# Shaping a minibinder for general stress protein 26

The binder covers a patch of strands, loops and a helical segment on general stress protein 26 from Lachnospiraceae, where charged, polar and nonpolar residues lie close together.

Target sequence: MALTQEQIEDYLKSTKRILLSTVTEDNKPDIRILGAIATDGVKTYFSTQANARKVAQIEKNDNVAIYFEAPGQEFPNYVNVTVYGKAKKVGCEKGIEKAAALIKENLPKFELTEEKAIFVVEPEEIKIFNSSAELAQDKVQIVKYN

Starting binder, a 72-residue helical design: QSAEEAAQDVVDFIDDFIDLGSNDDVAKAVAAIIRKSGKEKEVVRYARERLALDKEAQEILDIVQTKYGVGN

Folding the sequences together gives this model.
């Protein structure tokens, strides 16, 4: 069976680290692992230094991809999730405080500082690979949000 | 590689790994990046300026200079 919305959200929440892909100024993919992350439903929050290259890249081209791969999976019972969307800087104080609290739940050593920025990615599309789905049509699932 | 480019590599490395490893582990790797640049004093100065408001990053650079002896 295809994963439900709740099952997708649970899978994202089970993941401690993500791969974030951004677009460089010369239109190449760039990618790195991030640990200061959290999810709220299907939204992904991450924190980063405001002067990092990834931030400059997002400011020029806000299209991103996020790859989720939960630890401890053994093929053929394997799931991964790719989120496609736009990264938006969280600008309001209450939004920043909420996101920082979620990140700290996931990464207890996390400390928000004024030199850090927090971004949110709301999915435009989620692609799911689920090797254990019984029906072939359910092994690849695409969910669109816009 | 310019000292400014090497310093940006340091900023990006710290940002990517500061939440994943201990400050000493991150500092050890940063020391190697700075040593390879061949412009250690300039790279440390630029990195400190770019991370001036990040106290944990400044602690990492302190370890680079004191424990690993780089950029003094």
């Amino acid at each position: 069976m295809a994963l439900t919305q709740e099952q997708i959200e649970d899978y994202l929440k089970s993941t401690k680290r993500i791969l974030l892909s951004t677009v460089t100024e010369d239109n190449k993919p760039d990618i790195r692992i991030l640990g200061a992350i959290a999810t709220d439903g299907v939204k992904t929050y991450f924190s980063t230094q405001a002067n990092a290259r990834k931030v400059a890249q997002i400011e020029k081209n806000d299209n991103v991809a996020i790859y989720f791969e939960a630890p401890g999976q053994e093929f053929p019972n394997y799931v991964n999730v790719t989120v496609y969307g736009k990264a938006k800087k969280v600008g309001c104080e209450k939004g920043i405080e909420k996101a920082a609290a979620l990140i700290k739940e996931n990464l207890p050593k996390f400390e928000l500082t004024e030199e850090k920025a927090i971004f949110v990615v709301e999915p435009e599309e989620i692609k799911i690979f689920n090797s254990s789905a019984e029906l072939a049509q359910d092994k690849v699932q695409i969910v669109k949000y816009n | 590689q310019s000292a400014e480019e090497a310093a940006q590599d340091v900023v990006d490395f710290i940002d990517d790994f500061i939440d994943l490893g201990s400050n000493d582990d991150v500092a050890k790797a940063v020391a190697a990046i700075i040593r390879k640049s061949g412009k250690e004093k300039e790279v440390v100065r630029y990195a400190r300026e770019r991370l001036a408001l990040d106290k944990e990053a400044q602690e990492i650079l302190d370890i680079v200079q004191t424990k690993y002896g780089v950029g003094n």

All structures and binding outcomes here are computed predictions, not measurements. Changes are always to the binder, and each variant is compared with the template, the best design up to that point.

## Helix 1 and the loop after helix 3

Problem: What does D12E/D19Q do in helix 1?

Solution: Predicted affinity decreases. In the template, binder D12 forms a salt bridge with target R53 and hydrogen-bonds to its backbone, while binder D19 rests against target L107. The variant cannot be placed reliably, and neither change can be singled out.

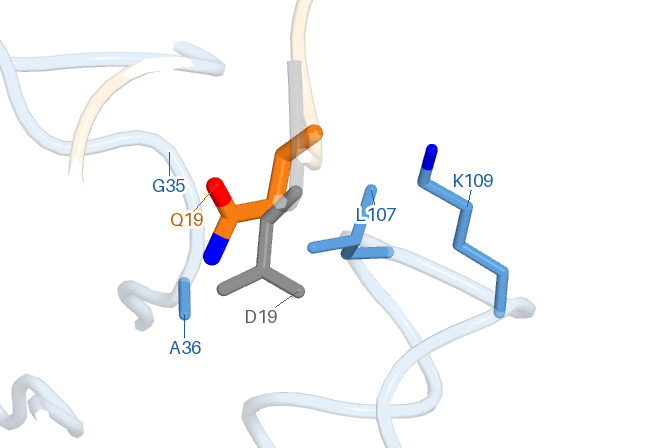
D19Q is shown with the old side chain gray, the new one orange, and target G35, A36, L107 and K109 blue. Each close-up shows one of several predicted models, with close polar atoms joined by dashes; a bond that most other predictions lack is treated as absent in the text.

Problem: How does V11W/D15L fare in the same helix?

Solution: Predicted affinity decreases sharply, leaving no dependable binding geometry. Binder V11 only grazes target N51, but binder D15 hydrogen-bonds to target T48 and the Q49 backbone and pairs with target K54. Leucine cannot supply these polar interactions, though the bulky tryptophan may also matter.

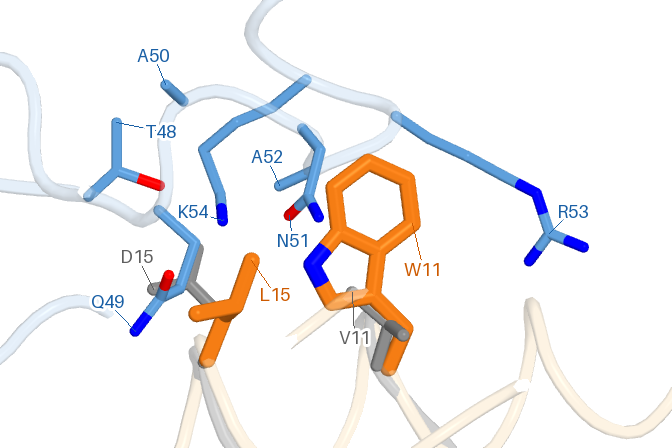
V11W/D15L is laid onto the template's pose near target T48, Q49, N51 and K54.

Problem: What follows from D54N, in the loop after helix 3?

Solution: Predicted affinity increases, and this variant becomes the template. Both residues hydrogen-bond to target Q49 and make a backbone hydrogen bond with target E115. Since those contacts persist, one possible explanation is reduced charge repulsion near that glutamate.

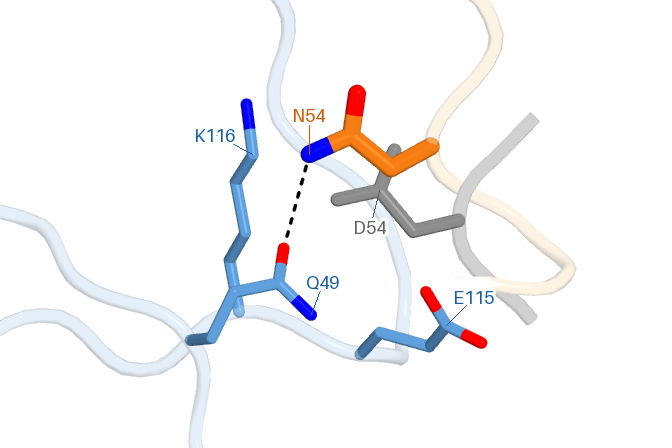
D54N appears beside target Q49, E115 and K116.

Problem: What happens with D16Q/N54Y, spanning helix and loop?

Solution: There is a large decrease in predicted affinity, and the binder's placement becomes uncertain. Binder D16 lies against target R32 and forms a salt bridge with target K54, which glutamine cannot reproduce. Tyrosine may also fit poorly where binder N54 meets target Q49.

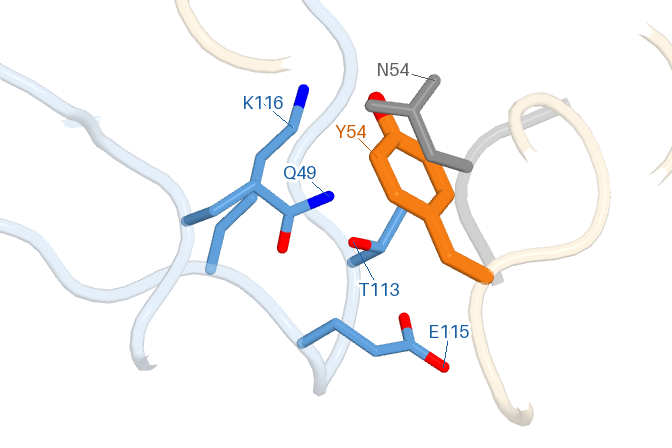
N54Y is drawn with target Q49, T113, E115 and K116.

Problem: How does D12W perform alone?

Solution: Predicted affinity decreases greatly. No trustworthy complex emerges, but the likely cost is trading a small acid, suited to target R53 and its backbone, for a large neutral ring system.

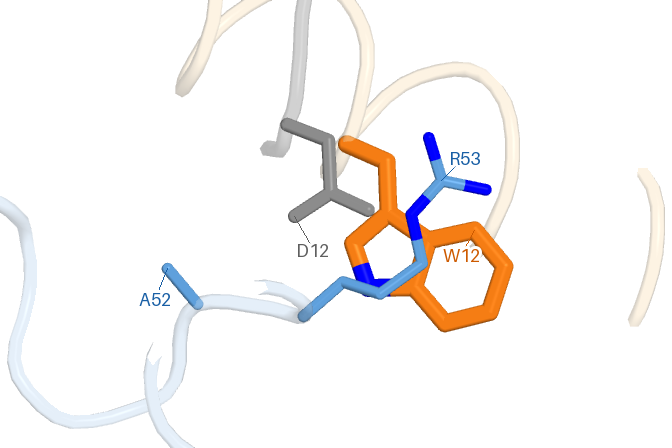
D12W sits near target A52 and R53.

Problem: What about D15Y, one turn along the helix?

Solution: Predicted affinity decreases steeply, without a reliable bound structure. Tyrosine can hydrogen-bond, but is probably too long, and lacks the charge, to replace aspartate among target T48, Q49 and K54.

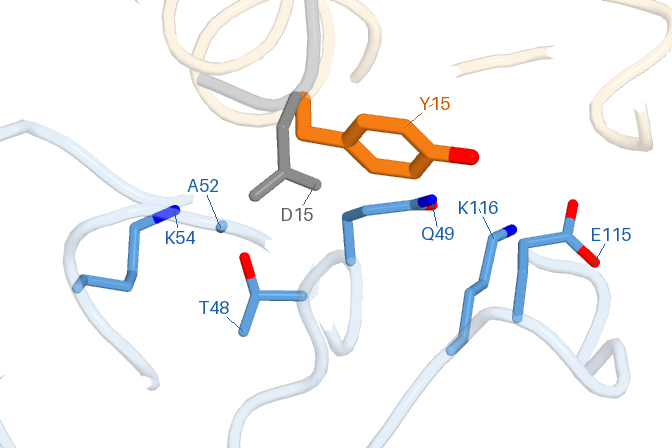
D15Y is shown with target T48, Q49, K54 and E115.

## The end of helix 1 and its surroundings

Problem: What does D19P/G21Y do where helix 1 meets the next loop?

Solution: Predicted affinity increases greatly, and both changes enter the template. Binder P19 lies against target G35 and L107, as the aspartate does. Binder Y21 only brushes target R17 and K109, while the glycine skims just the latter. Elsewhere, binder E5 gains a backbone hydrogen bond with target R53, and binder L20 reaches target G35. Proline may suit this nonpolar spot or reshape the helix end, but neither change is tested alone.

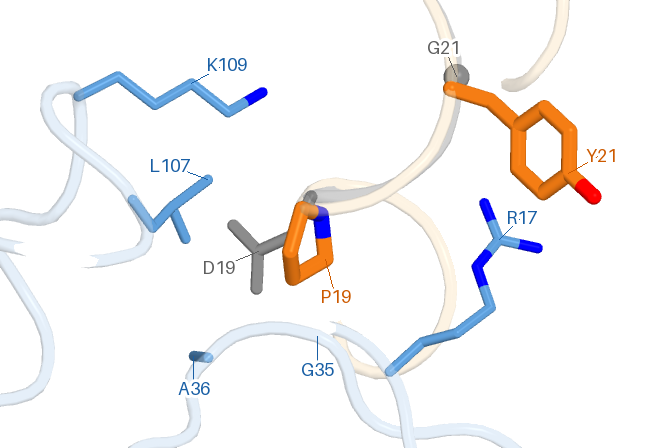
D19P/G21Y appears with target R17, G35, A36, L107 and K109.

Problem: What is the effect of the neighboring change I18A?

Solution: An increase in predicted affinity makes this the new template. The backbone hydrogen bond with target K109 survives the shorter side chain, so the contacts leave the gain unexplained.

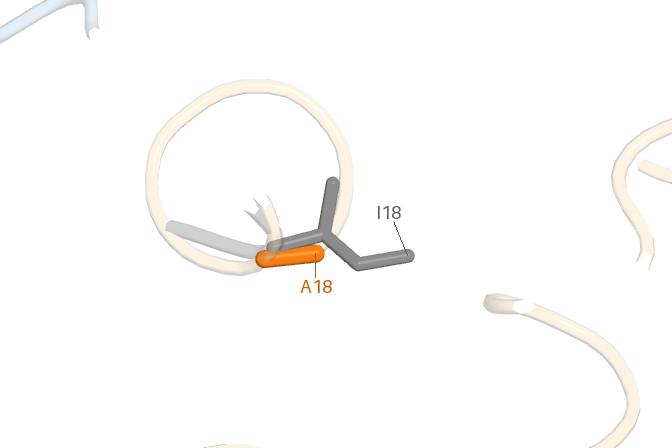
I18A is shown with no target residue close enough to draw.

Problem: How does D9T/D16V, farther back along helix 1, compare?

Solution: Predicted affinity decreases substantially. At binder position 9, a hydrogen bond replaces the salt bridge to target R53. Binder V16 touches target R32 and I33 but cannot pair with target K54, and binder F17 loses contact with target I33. Lost charge pairing plausibly outweighs the added packing, though each change's share is unknown.

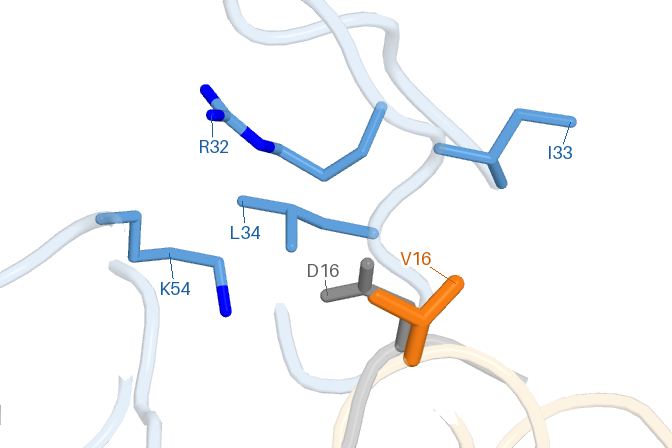
D16V is drawn among target R32, I33, L34 and K54.

Problem: What does L20F do at the helix end?

Solution: It decreases predicted affinity. Phenylalanine keeps leucine's contacts with target R17, I33 and G35 and adds target L34. The rigid ring may fit less comfortably despite touching more of the surface.

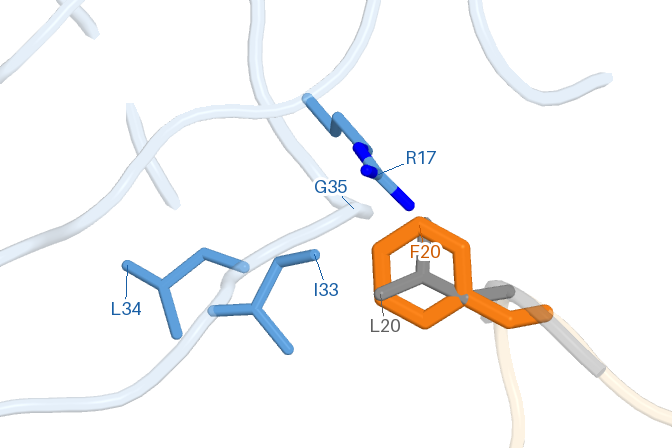
L20F lies beside target R17, I33, L34 and G35.

## Helices 3 and 4

Problem: What results from F13M/Y68F, in helices 1 and 4?

Solution: Predicted affinity is essentially unchanged, so the template stays. Neither position contacts the target consistently, before or after.

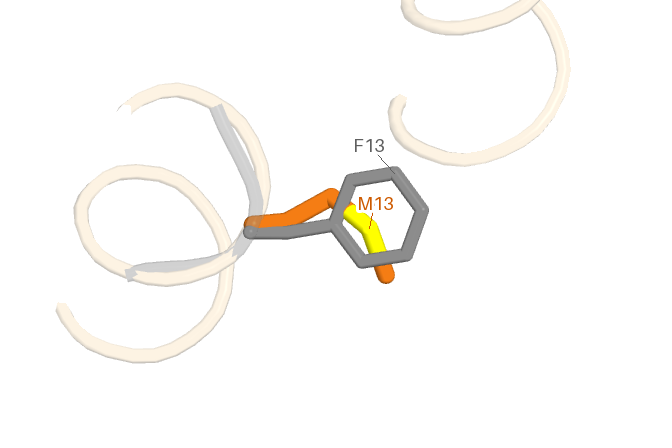
F13M is shown without target residues, as none is nearby.

Problem: How does E56D in helix 4 fare?

Solution: Predicted affinity holds about level, and the change is not kept. The shorter acid retains the salt bridge with target K109 but no longer packs against it. Binder L53 gains contact with target T113 and E114, perhaps compensating.

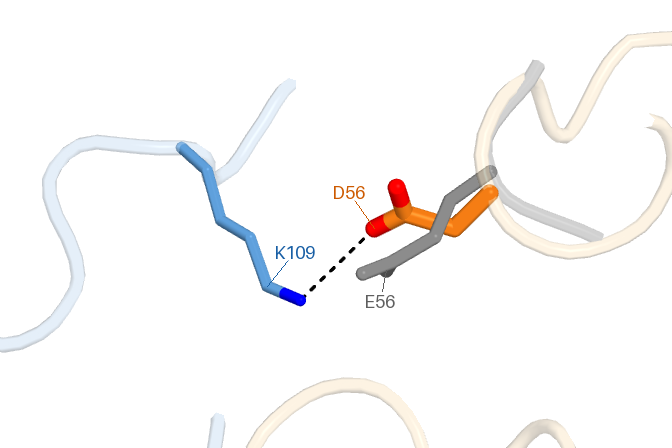
E56D appears next to target K109.

Problem: What happens with L51Y in helix 3?

Solution: Predicted affinity decreases. Either side chain rests on target Q49, but the variant loses the hydrogen bond from binder N54 to that glutamine. The larger ring may disturb the neighboring loop.

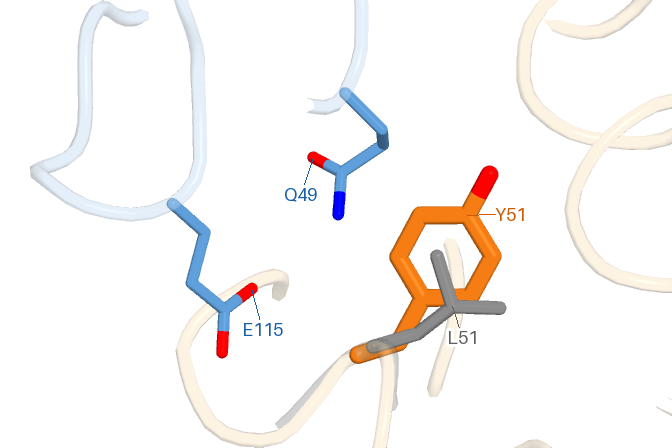
L51Y is drawn with target Q49 and E115.

Problem: What about the adjacent change R50L?

Solution: Little happens to predicted affinity, and the template is retained. The hydrogen bond with target N51 runs through the backbone and persists with leucine, which probably explains the tolerance.

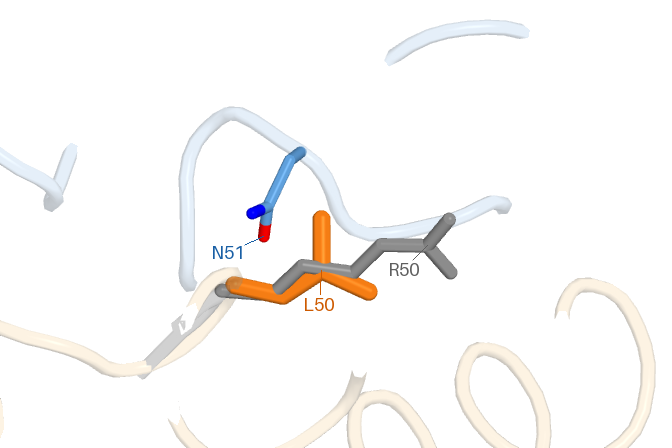
R50L sits beside target N51.

## Along the face of helix 1

Problem: What does D15N do?

Solution: Predicted affinity decreases sharply, and the binding arrangement is unresolved. Asparagine is about the size of aspartate and could offer hydrogen bonds to target T48 and Q49, but it is neutral. Together with the leucine and tyrosine variants, this suggests that the site beside target K54 needs the carboxylate itself.

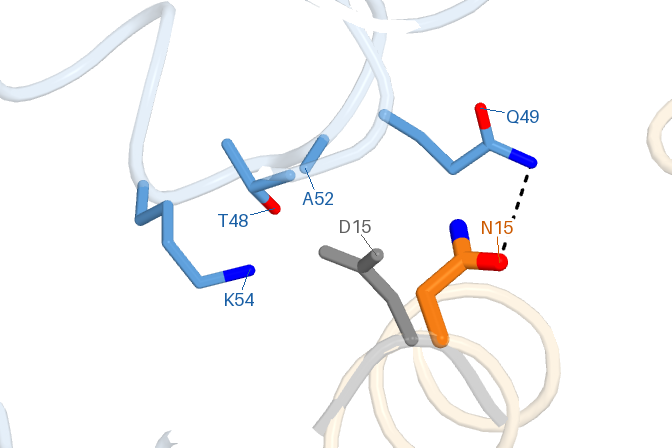
D15N is shown among target T48, Q49, A52 and K54.

Problem: How does Q8W/D12Q compare with the template?

Solution: The decrease in predicted affinity is large. Binder Q8 hydrogen-bonds to the backbone of target N51 and leans on target R53, whereas tryptophan simply lies against target N51. Binder Q12 scarcely reaches target R53, and the salt bridges from binder positions 9 and 12 disappear. Disruption around that arginine is the likely cause, and either change could contribute.

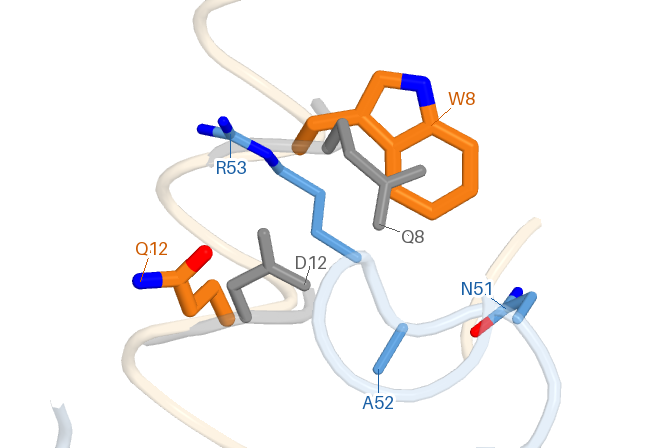
Q8W/D12Q appears with target N51, A52 and R53.

Problem: What is the effect of F17M?

Solution: Predicted affinity stays much the same, and the change is not carried forward. Methionine gives up phenylalanine's steady contact with target I33, suggesting that this contact adds little.

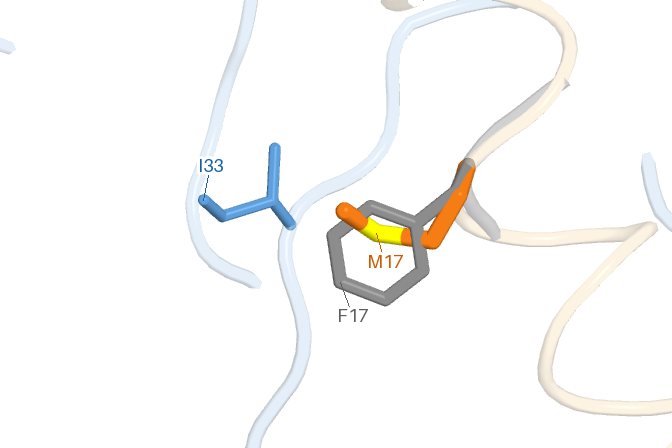
F17M is drawn near target I33.

## What the target favors

The best design carries I18A/D19P/G21Y/D54N, with a confidently modelled interface and a large increase in predicted affinity over the start.

Final sequence: QSAEEAAQDVVDFIDDFAPLYSNDDVAKAVAAIIRKSGKEKEVVRYARERLALNKEAQEILDIVQTKYGVGN

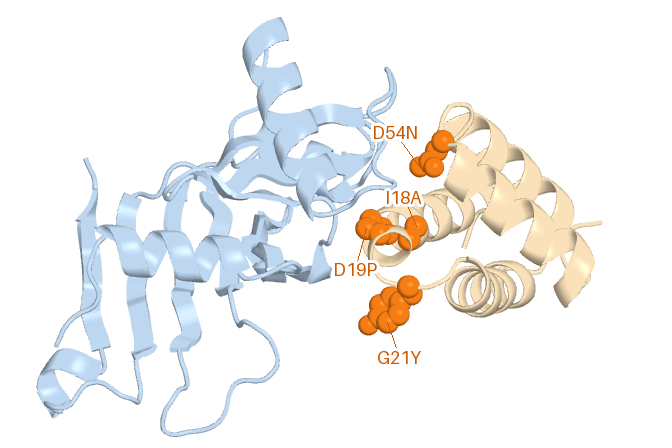
The final complex shows the target in pale blue, the binder in pale orange, and side chains that differ from the start as orange spheres.

The predictions favor an acidic face on binder helix 1, with D9 and D12 meeting target R53, and binder D15 and D16 meeting target K54. The case is clearest for D15, where even asparagine is costly, followed by D12. Evidence for binder D9, D16 and the polar Q8 comes only from paired changes.

At the helix end, the favored binder has a small A18, the P19/Y21 combination, and leucine rather than phenylalanine at position 20. Beside target Q49 and E115, the predictions prefer binder L51 and a neutral N54, so acid is not favored everywhere. Binder positions 13, 17, 50, 56 and 68 tolerate the replacements tried.

The predictions argue against neutralizing the acids that face target R53 and K54, and against aromatic side chains at binder positions 12, 15, 20 and 51.